Student: One phenylalanine on the target, a hemerythrin domain-containing protein from Paracoccaceae, is touched by both helices of this minibinder.

The target: MQLDLAKRTGLPDALRVLVEAYPRETWEAHPNFDQLTQFWLDRHLMFRQMLAALTGGTEDFLDGQIDARDYAQEIGRMGQAMLQELHSHHSIEDAHYFPVLARQDARLDRGFEMLDRDHHALGEAMQSFADCANTLLPALAKDGRREAGAMGTELVRFHRFLDRHLQDEEELVVPVLLKYAPPEFRR

The starting binder: MNLKNAKTKEEWFKLFEEYSKELDEKIEEGIKEGLSKKEILFKVLSIYSALEQIIFILLSKFK

This is the structural model for those sequences.
Amino acid sequence: MQLDLAKRTGLPDALRVLVEAYPRETWEAHPNFDQLTQFWLDRHLMFRQMLAALTGGTEDFLDGQIDARDYAQEIGRMGQAMLQELHSHHSIEDAHYFPVLARQDARLDRGFEMLDRDHHALGEAMQSFADCANTLLPALAKDGRREAGAMGTELVRFHRFLDRHLQDEEELVVPVLLKYAPPEFRR
Amino acid sequence: MNLKNAKTKEEWFKLFEEYSKELDEKIEEGIKEGLSKKEILFKVLSIYSALEQIIFILLSKFK
């Protein structure tokens, strides 16, 4: 069973017991699918959108569609927002989501351990992105094209890590919320 | 109601509902105005942050 974020290509079969019973297409119609669950999924969509904006801005700069000043402003503003919002989201999950969800079904114990390791790997990837941005921003005062190319490469790597993690996290978390409706998440 | 006035779990859930409605309205408004996805995202970031703070309080202070 491959649990490593860098090598994992999907939620391992041993961890799919609940998502097989509650496939993604059934989530929104389920009676326990509530506004809090919808917001949690919307946060994941927001992170994907932030990353797409950073990737698009990098491509636009390299294609001559925006200048270095506008690109630097966008990278600084959106990059900082993404790092801040993603760190906050992971902190709440680690402290308040995963401890409750992990005790609901022992068949998923390894899955929630995997998600905890994913957050550590993503913390390192977030630092790598920040280091890349801190090299890029001063370089944009001159030319910055080589550093923007490196940022493009970094964003591809970050997107792969983030998207793998978010997909597997959703398939672990949402079925638990639907099946068990833990009172900690309910009115 | 603002974040500092809520005291009970039910009041915090009502705030969550109010901010969720505002989020949806602001997104729809931005779409109707022809704003890009990026522009809409920046307009609603503070609402997302408020919603996550409400969830933090719900999950940390009520059981």

What kind of surface surrounds it?

Tutor: That is Phe39, in a helical site mixing hydrophobic and charged side chains, with a loop ending in Arg186 and Arg187. Every structure here, and every gain or loss in binding, is computed rather than measured. Mutated residues are the binder's, and the partners they touch are the target's.

Student: Take aspartate in place of Phe42, isoleucine in place of Glu52 and valine in place of Ile55. Phe42 rests on Arg77 and Met78, and Ile55 on Leu36, Phe39 and Tyr97. Glu52 touches Phe39 and Ile92, hydrogen-bonds to His89 and pairs with Arg43, near the like-charged Glu85.

Tutor: This variant ranks far lower, with no reliable docking. Lost hydrophobic surface and a lost salt bridge may both matter.

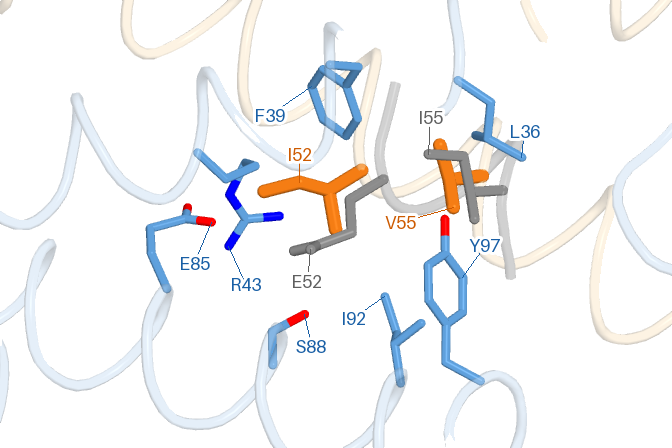
Isoleucine at 52 and valine at 55 near target Phe39 and Tyr97, with old side chains gray, new ones orange and target residues blue. In every panel, a dashed line is a polar contact in that particular model; a bond that most other predictions lack is treated as absent in the text.

Student: What about leucine in place of both Phe42 and Glu52, with glutamine in place of Tyr48, which lies against Phe39, Arg43 and Met46?

Tutor: That is expected to hurt badly. No convincing complex emerges, perhaps because two aromatic contacts go at once.

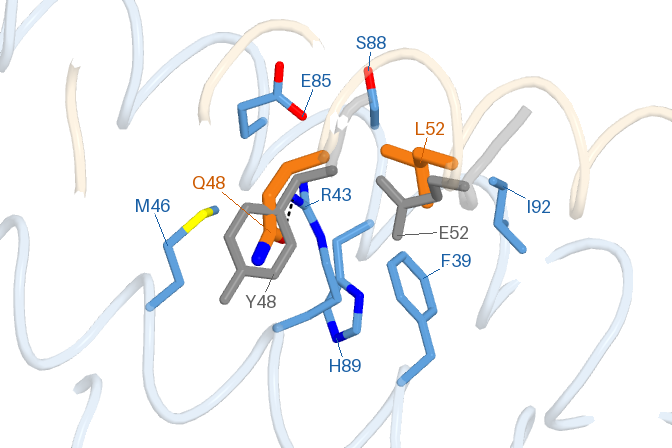
Leucine at 52 and glutamine at 48 near target Phe39, Arg43 and Met46.

Student: And lysine in place of Phe13, which leans on Arg186 and Arg187, with isoleucine in place of Phe42?

Tutor: It ranks much lower. Lys13 hydrogen-bonds to Arg187's backbone, but binder Lys9 and Glu10 lose their links to that loop, and Ile42 keeps only Met78. A positive charge probably sits poorly beside arginines.

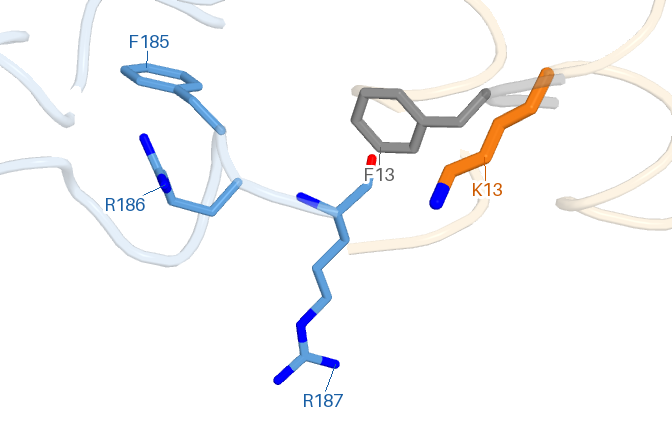
Lysine at 13 beside target Arg186 and Arg187.

Student: Suppose arginine in place of Lys38, which touches Met78 and pairs with Glu74, and asparagine in place of Glu52.

Tutor: The prediction puts it far lower. Arg38 pairs with Asp60 and Glu74, and Asn52 hydrogen-bonds to Arg43 and Ser88. But position 52 stops packing against Phe39, His89 and Ile92, which the polar gains may not repay.

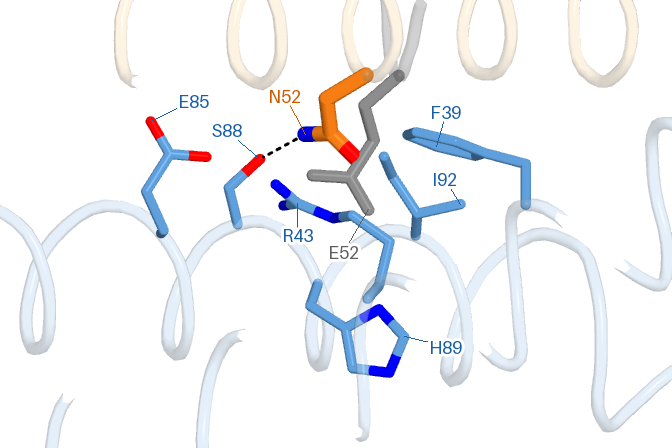
Asparagine at 52 among target Arg43, Ser88 and His89.

Student: How about tyrosine in place of Phe42, on Arg77 and Met78, and arginine in place of Glu52, Arg43's partner?

Tutor: A much lower ranking, and no trustworthy pose. Repulsion from Arg43 is a plausible cause.

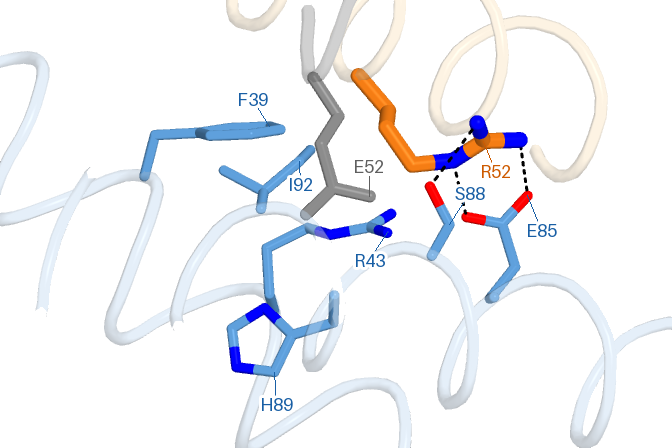
Arginine at 52 near target Arg43 and Glu85.

Student: Consider tryptophan in place of Tyr48, leucine in place of Glu52, and threonine in place of Ser49, which hydrogen-bonds to Glu85.

Tutor: These are expected to hurt greatly. Trp48 adds the target's Asp42 to its contacts and Thr49 keeps the hydrogen bond. Leu52 gives up Phe39, His89 and the salt bridge, possibly the main cost.

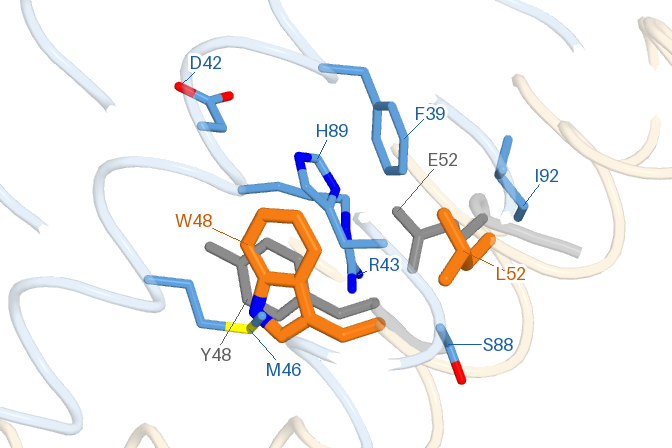
Leucine at 52 and tryptophan at 48 near target Phe39, Asp42 and Arg43.

Student: Now arginine in place of Glu17, which pairs with Arg187, and phenylalanine in place of both Tyr48 and Leu41. That leucine sits among Met46, Met50 and Met78.

Tutor: Far lower, with the binder's placement uncertain. Charge reversal or crowding among the methionines could be responsible.

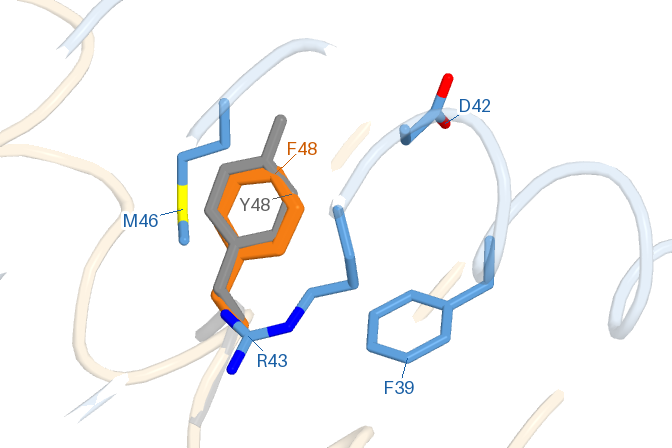
Phenylalanine at 48 near target Phe39, Arg43 and Met46.

Student: What of glutamine in place of Glu17, with tyrosine in place of Phe56, which covers Ile92 and His96?

Tutor: It ranks lower. Tyr56 keeps both contacts, but Gln17 only grazes Gln35 and Arg187, and binder Ile55 loses Leu36 and Tyr97. The missing salt bridge probably contributes.

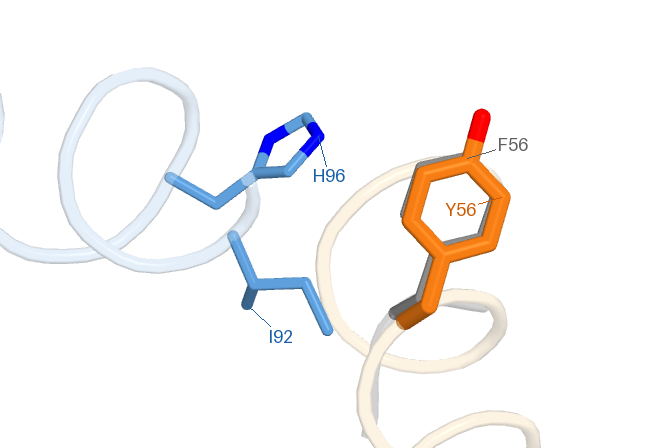
Tyrosine at 56 beside target Ile92 and His96.

Student: Take asparagine in place of Phe16, phenylalanine in place of Leu45 and serine in place of Glu52. Phe16 contacts Gln35, Leu36 and Phe39, while Leu45 contacts Met50.

Tutor: Expect this to hurt severely. The complex is not confidently modelled, perhaps because smaller polar residues leave Phe39 poorly covered.

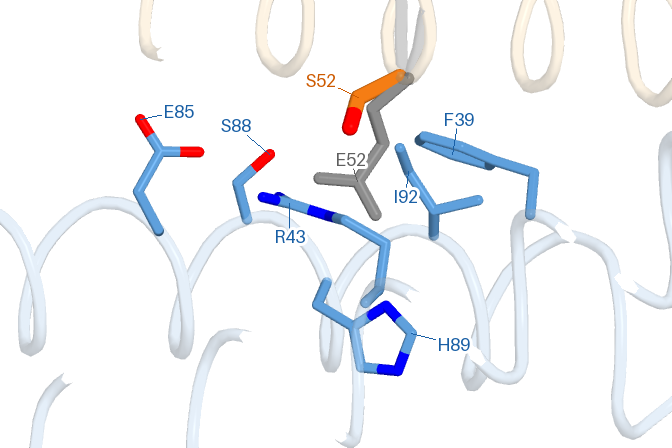
Serine at 52, laid onto the earlier design's pose, near target Phe39 and Arg43.

Student: And alanine in place of Ser20, which brushes Gln35, tyrosine in place of Phe42, and tryptophan in place of Glu52?

Tutor: This ranks higher, and all three mutations enter the working design. Trp52 nestles among Phe39, Trp40, Arg43, Ser88, His89, Ile92 and Glu93, and hydrogen-bonds to Ser88's backbone. Tyr42 adds a hydrogen bond to Met78's backbone, while Ala20 still just brushes Gln35. The broad indole probably fills the pocket well enough to outweigh the lost salt bridge, though no variant isolates it.

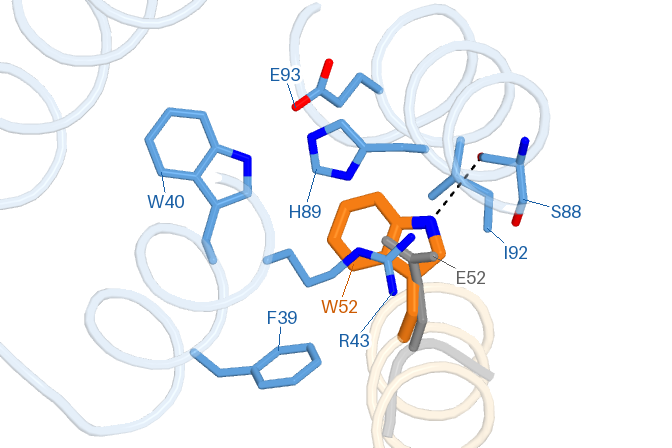
Tryptophan at 52 among target Phe39, Trp40, Ser88 and His89.

Student: From that design, what about proline in place of Glu17, Arg187's partner, and tyrosine in place of Phe56, on Ile92 and His96?

Tutor: It ranks far lower and finds no dependable pose. Proline removes the charge and may also disrupt the first helix.

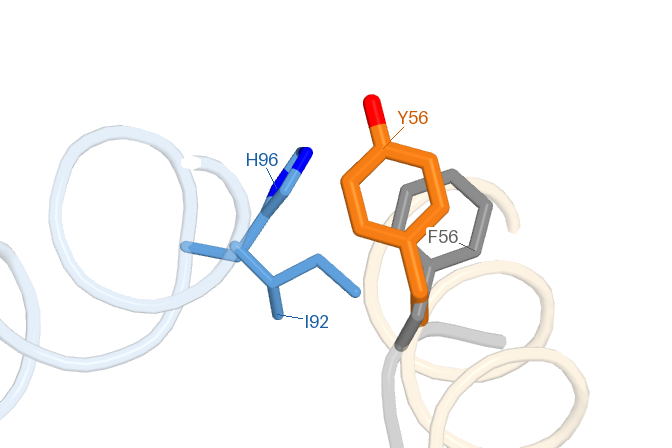
Tyrosine at 56, laid onto the earlier design's pose, beside target Ile92 and His96.

Student: Suppose serine in place of Asn2, tyrosine in place of Phe13 and glutamate in place of Tyr48. Asn2 has no lasting contact, Phe13 now touches Leu36, Arg186 and Arg187, and Tyr48 packs against Phe39, Asp42 and Met46.

Tutor: The set is expected to hurt heavily, and docking is unresolved. Glu48 may be the trouble, replacing a ring with a negative charge near the target's Asp42.

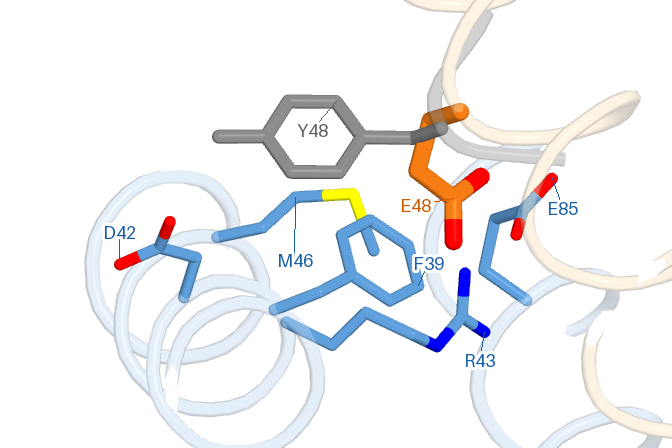
Glutamate at 48, laid onto the earlier design's pose, near target Phe39 and Asp42.

Student: How about arginine in place of Glu10 and methionine in place of Glu17? Both glutamates pair with Arg187.

Tutor: That ranks lower. Arg10 makes no stable contact and Met17 settles against Gln35, apparently a poor trade for the salt bridges.

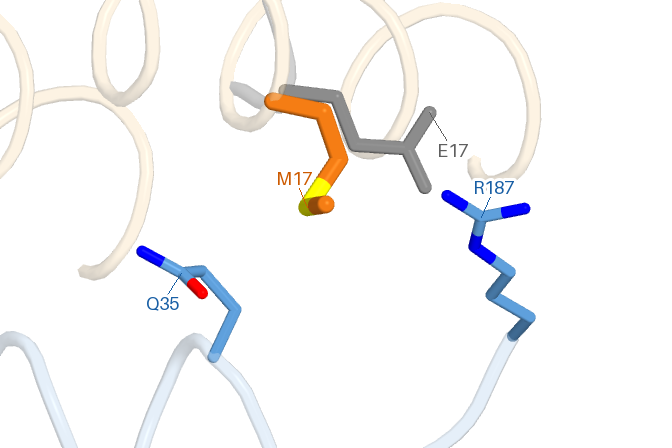
Methionine at 17 near target Gln35 and Arg187.

Student: Consider leucine in place of Tyr48, glutamate in place of the pocket-filling Trp52, and phenylalanine in place of Ser60, which touches His96.

Tutor: Much lower, without a credible bound arrangement. Removing both rings from around Phe39 is a likely reason.

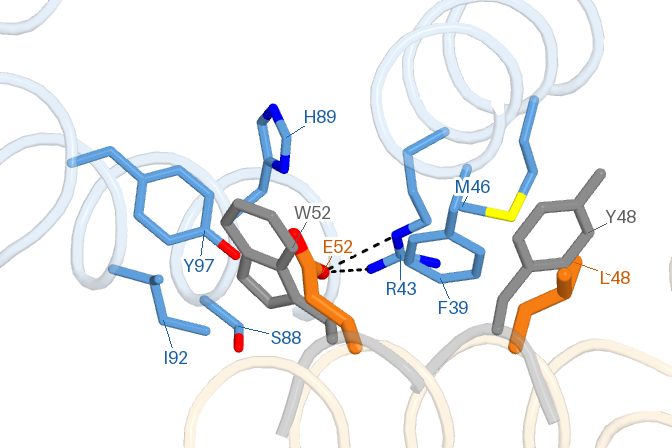
Glutamate at 52 and leucine at 48 near target Phe39, Arg43 and His89.

Student: What of tyrosine in place of Phe13, by Leu36 and the loop arginines, with lysine in place of Leu23, which skims Phe39?

Tutor: The pair is expected to help, and both join the working design. Tyr13 keeps Leu36 and Arg187 but loses Arg186. Lys23 lies against Phe39 and forms a salt bridge with the target's Asp42. Binder Trp52 also trades Glu93 for Tyr97 and gains another hydrogen bond to Ser88. Lysine's greasy stem and charged tip seem well matched here, but the credit cannot be divided.

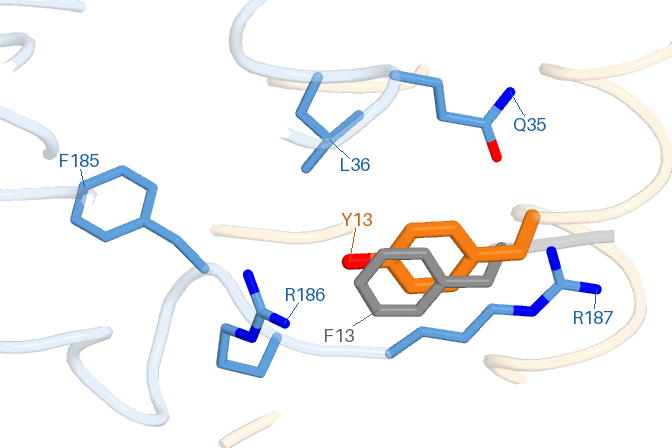
Tyrosine at 13 near target Leu36, Arg186 and Arg187.

Student: And isoleucine in place of Tyr13, asparagine in place of Tyr42, which rests on Arg77 and Met78, and glutamate in place of Trp52?

Tutor: It ranks far lower. Ile13 keeps only Arg187, and Asn42 hardly reaches its partners. Glu52 regains the Arg43 salt bridge but loses Phe39, Trp40, Ser88 and Tyr97. Lost aromatic packing probably explains much of the drop.

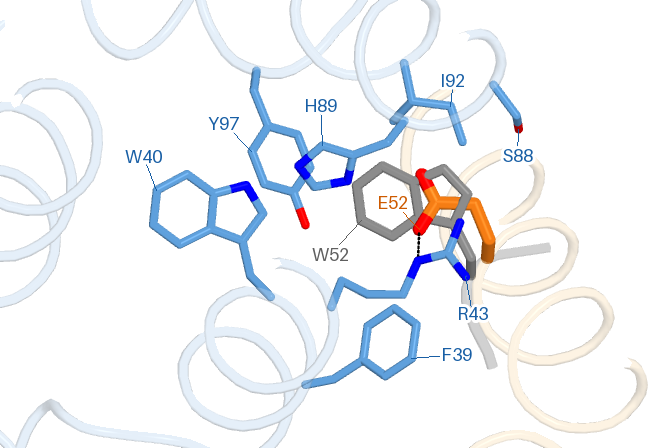
Glutamate at 52 among target Trp40, Arg43 and His89.

Student: So which design is best overall?

Tutor: The one carrying Tyr13, Ala20, Lys23, Tyr42 and Trp52. It ranks far higher than the start, with a confidently predicted interface.

Its sequence: MNLKNAKTKEEWYKLFEEYAKEKDEKIEEGIKEGLSKKEILYKVLSIYSALWQIIFILLSKFK

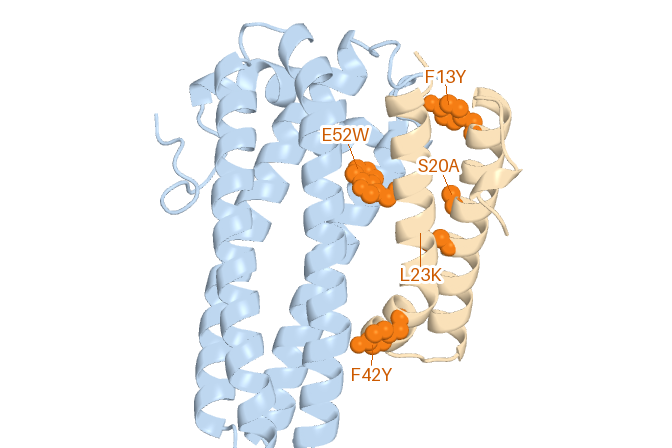
The final complex, with the target pale blue, the binder pale orange and side chains that differ from the start as orange spheres.

Student: What does this target want from a binder?

Tutor: The predictions favor tryptophan at binder position 52, in the pocket by target Trp40 and His89, and aromatic rings at 13, 16, 42 and 48. Binder Leu41 and Leu45 meet the target's methionines, while Leu51, Ile55, Phe56 and Leu59 extend the hydrophobic face from Phe39 to His96 and Tyr97. At the edges, they favor glutamates at 10 and 17 for target Arg187, and lysine at 23 for target Asp42. They argue against shrinking those rings, placing like charges together, or putting proline in the first helix. Since every variant combines mutations, each individual preference remains an inference.